Engineer: A lone tryptophan sits on the sheet of our target, small ribosomal subunit protein bS6, where a 71-residue minibinder is modelled to dock.

The target sequence is: MTYYDIAYIVDPRSQDPASLESDITRHVTACGGVVHGLENWGVTVLAYPVNGATRAVRCQAGIECHSRALSSIRRTLAHSALRHLVMKRRRNITDALLLALRAGAEGNSPRRRK

The starting binder is: DDEPPVTGNVTLPEMAAMFASFSEAARRRGATRRSALFLANWLTALLELAREHGDPEIARRGTRDFRRAIQ

The predicted pose of the binder on its target:
Amino acid sequence: MTYYDIAYIVDPRSQDPASLESDITRHVTACGGVVHGLENWGVTVLAYPVNGATRAVRCQAGIECHSRALSSIRRTLAHSALRHLVMKRRRNITDALLLALRAGAEGNSPRRRK
Amino acid sequence: DDEPPVTGNVTLPEMAAMFASFSEAARRRGATRRSALFLANWLTALLELAREHGDPEIARRGTRDFRRAIQ
Repeated sequence: MTYYDIAYIVDPRSQDPASLESDITRHVTACGGVVHGLENWGVTVLAYPVNGATRAVRCQAGIECHSRALSSIRRTLAHSALRHLVMKRRRNITDALLLALRAGAEGNSPRRRK
Repeated sequence: DDEPPVTGNVTLPEMAAMFASFSEAARRRGATRRSALFLANWLTALLELAREHGDPEIARRGTRDFRRAIQ
């Protein structure tokens, strides 16, 4: 199994972000994968129209699955999202970076090394 | 296996704008660590693309595009 970090943007007028998150989850769990996180960072105004959209909802997914399941997810995003970016990781980058940040700098302390 | 480390339908300027916007949204909500992780993800994507294409200028262009996106 491989970790993938996915950033995508959705036109809320044509696609329900929650329905797309459910579709992603279904593809991942059907293959025995793990959804590590699904995040919605709200609406932003696009710098230029994309497929006629001027606004989009910012979404992020952290998943662990076989490359076969990822192919289904890529097709879903190509069809349903305005833009998407998939990054292959050895592990969930969020967890690895959080562990690294905790080791070097903690919460409300000013960072000195990182 | 031979899967490319970074795929999608974004251009380099779109990638910079997207991650700048995600990072700013997290920062405004007080999620400072999440904001830093969005920036780390973006930088990693740039470095993987530069390595894959044999073109270190990709990272420099990405930094320039990011600065424009946050103005």

How do they meet?

Analyst: That tryptophan, target W41, lies against the binder's first two helices. Binder helix 1 also covers target A7, I9 and L85, while the binder's N-terminal stretch pairs its backbone with target H84, V86 and K88. All structures and binding effects here are computed, and only experiments could confirm them.

Engineer: With that design as the reference, what does N41H in binder helix 2 do?

Analyst: It is predicted to bind far better, and becomes the reference. The asparagine hydrogen bonds to target D5, whereas the histidine rests against target M87. A flat ring that is still polar may suit this border between charged and greasy surface. The binder also repositions, bringing its M18 onto target R83 and L85 and its F22 onto W41, so the gain need not be purely local.

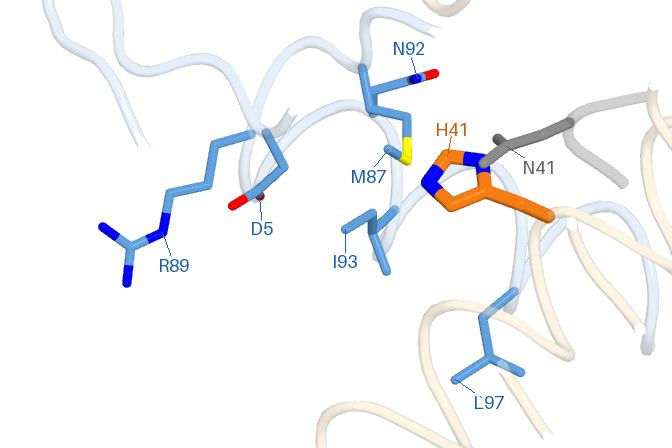
Binder mutation N41H, with the old side chain gray, the new one orange, and target residues including D5, M87 and R89 blue. These views use one predicted model apiece and draw its polar contacts as dashes; the discussion ignores those that don't recur across predictions.

Engineer: How about E14A in helix 1 together with R34I in helix 2?

Analyst: That candidate is predicted to bind far worse. Binder E14 gives up a salt bridge to target R83, and alanine only grazes Y48. Binder R34 gives up a salt bridge to target E39 and a hydrogen bond to Q60, with isoleucine leaning on W41 instead. Losing the charge pairs is a likely cause, but I can't divide the cost between the mutations.

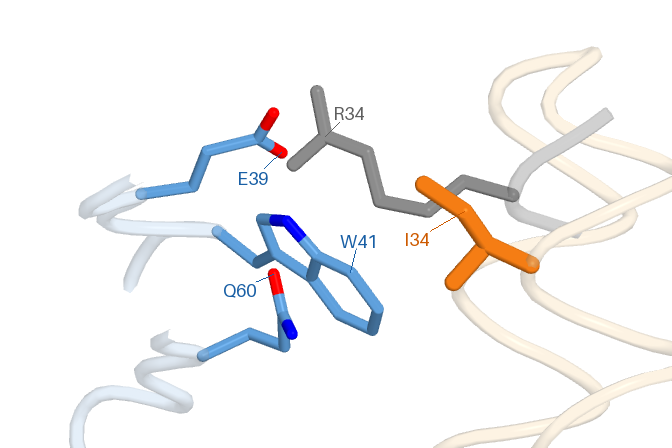
R34I beside target E39, W41 and Q60.

Engineer: What happens with V6F, in the binder's strand?

Analyst: It is predicted to bind worse. Valine only brushes target L85, V86 and M87, while phenylalanine settles against L85 and M87. However, binder M15 loses its contact with L85, so the ring may be displacing existing packing.

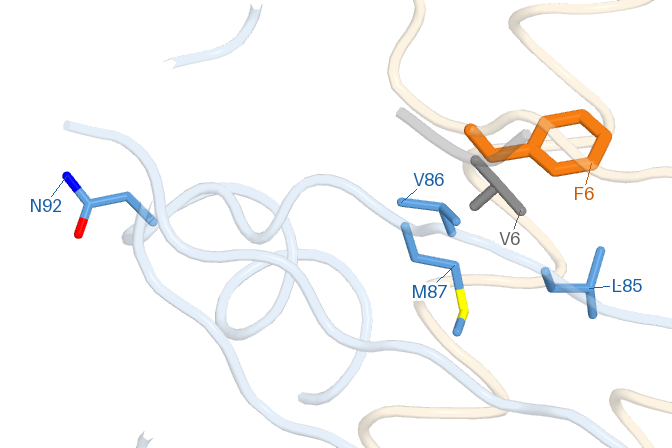
V6F near target L85, V86 and M87.

Engineer: And V6A at the same position?

Analyst: This one is also predicted to bind worse. Alanine skims target V86 and M87 without reaching L85, and the binder moves, taking its F66 off target L97. With both a larger and a smaller residue falling short, valine's size and its preference for strands may be what matter.

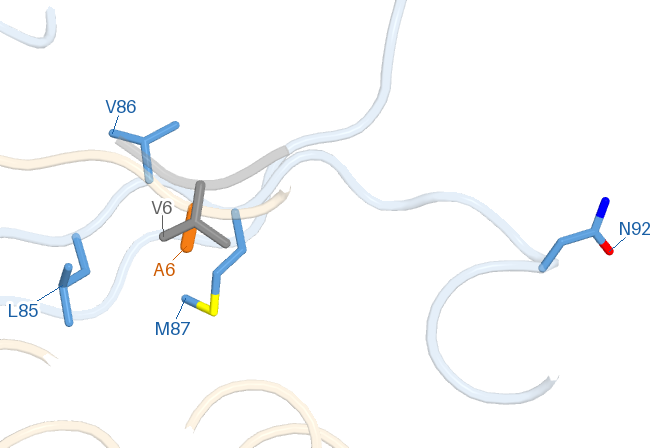
V6A near target L85, V86 and M87.

Engineer: What do R60L and F66H do in helix 3?

Analyst: Predicted binding is about the same, so the reference stays. Neither residue at binder position 60 has a lasting contact with the target. Binder F66 lies against target L97 and L101, and histidine lets go of them. As the binder shifts, new contacts such as a hydrogen bond from its E14 to target Y48 may compensate.

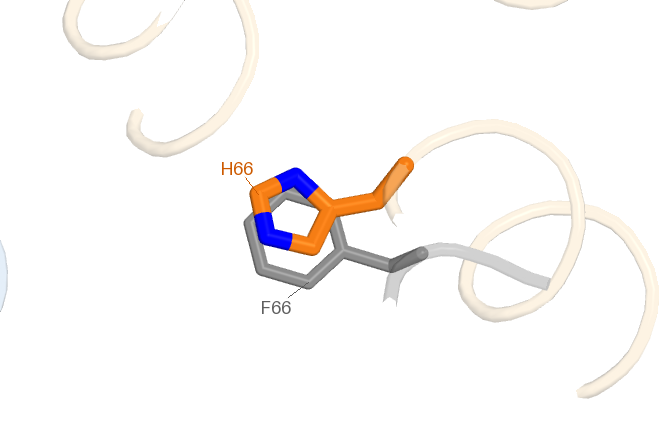
F66H, with the old binder laid onto the new pose and no target residue near enough to draw.

Engineer: What about reversing a charge with E14K?

Analyst: The candidate is predicted to bind worse. Glutamate touches target Y48 and pairs with R83. Lysine still lies along R83, but places one positive charge beside another, and that repulsion probably contributes to the loss.

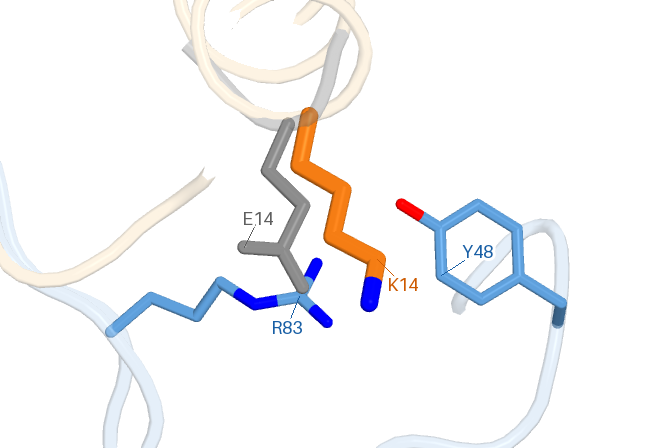
E14K beside target Y48 and R83.

Engineer: And E14D, combined with R67E in helix 3?

Analyst: That pair is predicted to bind worse too. Aspartate keeps the salt bridge to target R83 and hydrogen bonds to Y48, while binder position 67 loses only a faint touch on target L101. The binder shifts, and its F66 leaves target L97. The local contacts don't explain the decline well, and either mutation could be responsible.

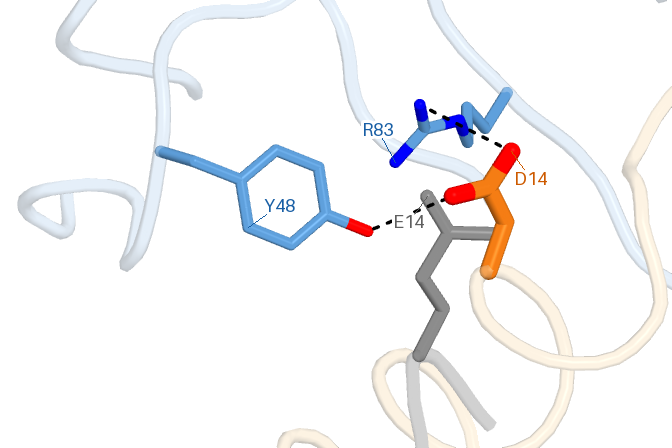
E14D beside target Y48 and R83.

Engineer: How does N9H fare, in the loop after the binder's strand?

Analyst: It is predicted to bind worse. Asparagine nestles against target R83 and H84, hydrogen bonding to both the backbone and side chain of H84. Histidine hardly reaches H84, and even the bond between the backbones disappears. The bulkier ring seems to loosen this end of the strand pairing.

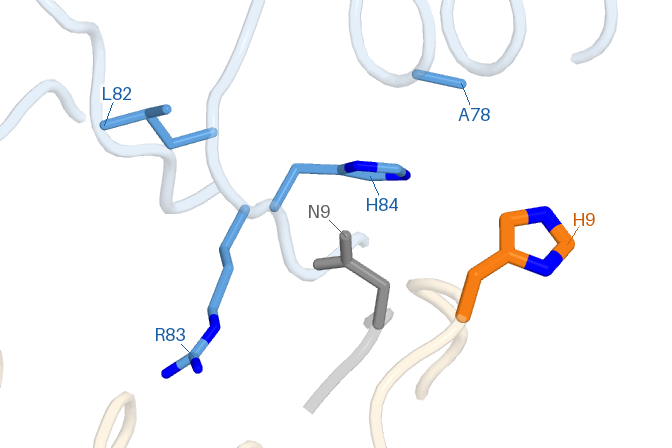
N9H near target L82, R83 and H84.

Engineer: What does F19Y do in helix 1?

Analyst: With tyrosine, the design is predicted to bind worse. Phenylalanine sits on target L85 and M87, whereas tyrosine sits on A7 and L85. In the altered pose, binder M18 leaves target R83 and L85, and binder F22 leaves W41. A hydroxyl may be awkward to accommodate on this nonpolar patch.

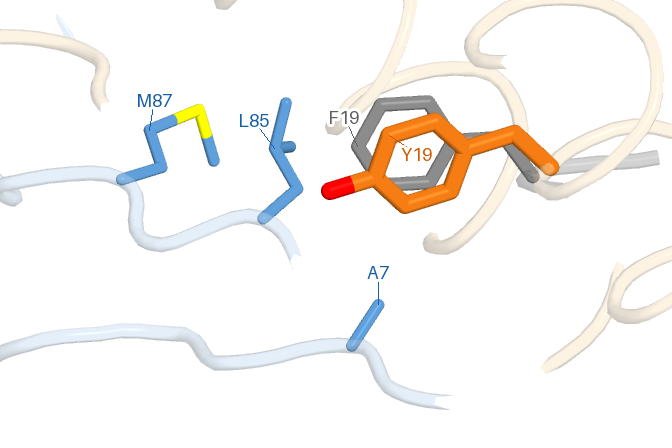
F19Y among target A7, L85 and M87.

Engineer: What about F22D in helix 1 with L37I in helix 2?

Analyst: Predicted binding is essentially unchanged, and neither is kept. Binder F22 covers target A7, I9, W41 and R58. Aspartate trades most of that for a salt bridge to R58 and a hydrogen bond to Q60. Binder position 37 meets target I93 either way. Polar contacts at the patch's rim may offset the lost packing.

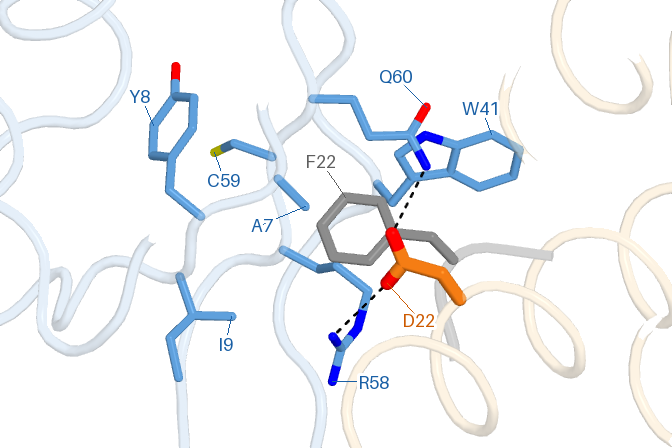
F22D with target residues including A7, I9, W41, R58 and Q60.

Engineer: And N9Q together with F66H?

Analyst: This candidate is predicted to bind about as well as the reference, which stays. Glutamine loses asparagine's side-chain hydrogen bonds but preserves the backbone bond to target H84. Since N9H loses that bond, the backbone pairing may be the more important part. Binder H66 retains only a glancing contact with target L97.

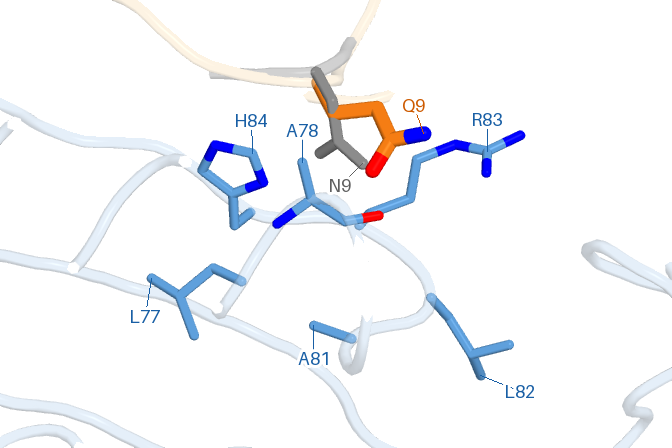
N9Q near target L82, R83 and H84.

Engineer: What comes of P5D in the N-terminal loop with A45N in helix 2?

Analyst: Together they are predicted to bind better, and they join N41H in the reference. Binder D5 keeps proline's backbone hydrogen bond to target K88 and adds a salt bridge to R90. Binder N45 lightly touches target M87, where alanine has no stable contact. The pose adjusts, and binder E3 pairs with K88. Extra negative charge plausibly suits this basic stretch, though neither mutation appears alone.

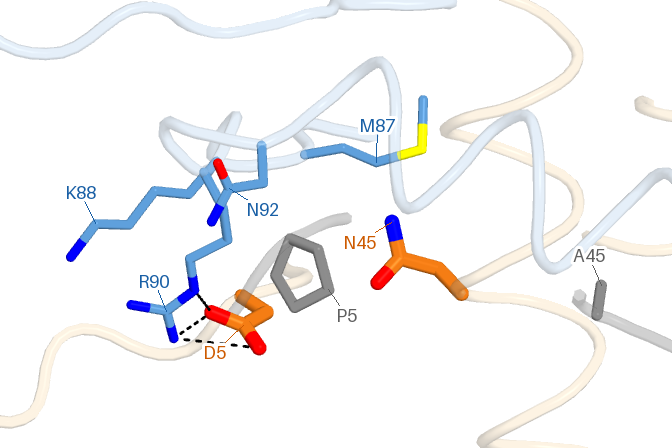
P5D and A45N with target M87, K88, R90 and N92.

Engineer: From there, how about D1E at the N-terminus and T44N in helix 2?

Analyst: That candidate is predicted to bind far worse. Binder T44 hydrogen bonds to the backbone of target A96, while asparagine lies against I93 instead. Binder position 1 loses a slight contact with target K88, and as the binder moves, its E3 detaches from target Y4 and K88. The lost threonine bond may matter, but the two mutations can't be separated.

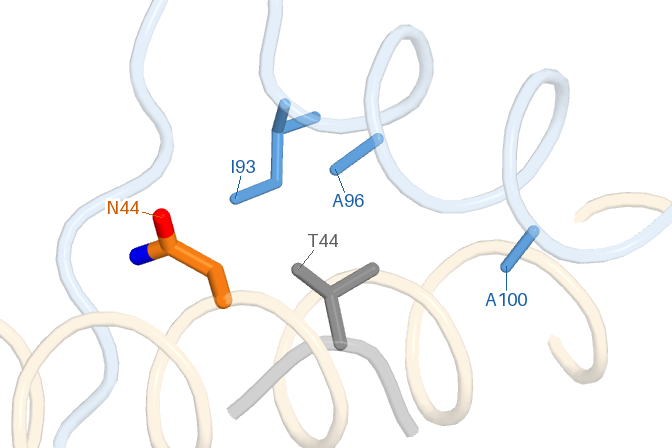
T44N near target I93, A96 and A100.

Engineer: What does F66V do by itself?

Analyst: It is predicted to bind worse. In this reference the phenylalanine rests on target A100, and valine meets L101 instead. Valine is smaller and less suited to a helix, which may explain why it costs something when the earlier candidates with a histidine ring hold level.

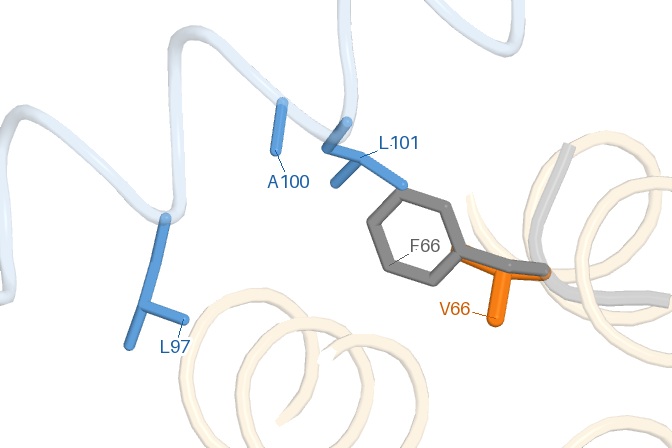
F66V near target L97, A100 and L101.

Engineer: And F38Y in helix 2?

Analyst: There is little change in predicted binding, so the reference stands. Phenylalanine contacts target D5, I6, A7, W41 and Q60. Tyrosine keeps all but A7 and hydrogen bonds to the backbone of I6. That bond may just repay the cost of taking the hydroxyl out of water.

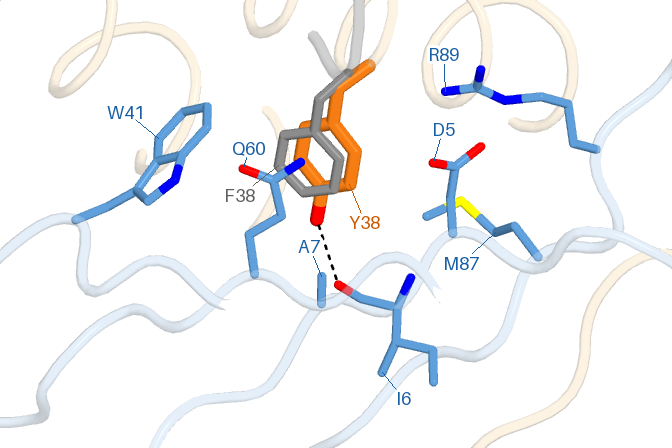
F38Y with target residues including D5, I6, A7, W41 and Q60.

Engineer: What about E3R in the N-terminal loop?

Analyst: It is predicted to bind about equally well, and isn't carried forward. Glutamate hydrogen bonds to target Y4 and forms salt bridges with R74 and K88, while arginine finds no consistent partner. The contacts don't explain why that loss is tolerated.

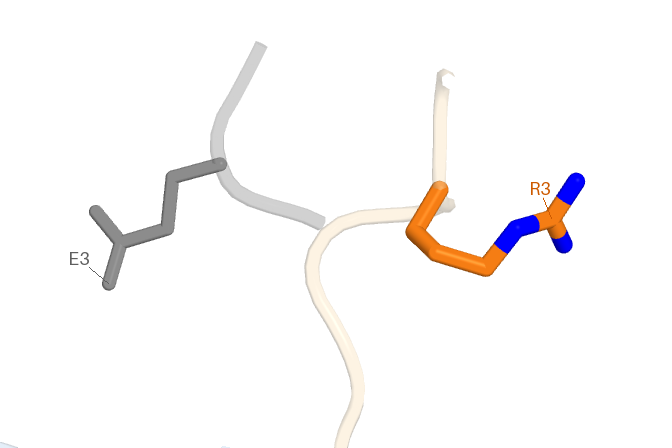
E3R, with the old binder laid onto the new pose and no target residue near enough to draw.

Engineer: Which design comes out best overall?

Analyst: The one carrying P5D, N41H and A45N. It is predicted to bind far better than the start, with a confidently modelled interface.

Its sequence is: DDEPDVTGNVTLPEMAAMFASFSEAARRRGATRRSALFLAHWLTNLLELAREHGDPEIARRGTRDFRRAIQ

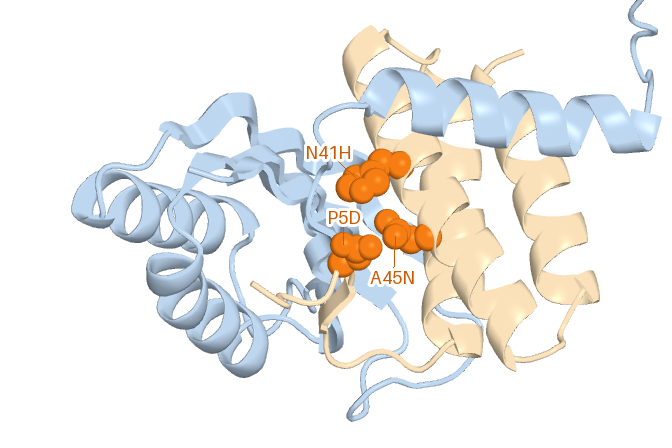
The final complex, with the target pale blue, the binder pale orange, and the side chains changed by P5D, N41H and A45N as orange spheres.

Engineer: So what does this target want from a binder?

Analyst: The predictions favor backbone pairing along target H84, V86 and K88, through binder positions 9, 7 and 5, with valine at 6 and an amide side chain at 9. The clearest single gain is histidine at binder 41, which ends up against target D5, M87 and R89. Acidic residues are favored opposite target arginines: binder E14 facing R83, and binder D5, in company with N45, facing R90.

Over the sheet, binder M15, M18, F22, F38 and W42 supply nonpolar cover for target A7, I9, W41, L85 and M87, although positions 22 and 38 tolerate polar groups that find partners. Binder T44 and F66 meet the target's helix at A96 and A100.

The predictions argue against lysine at binder 14, phenylalanine or alanine at 6, histidine at 9, tyrosine at 19 and valine at 66, and most strongly against the pairs E14A with R34I and D1E with T44N.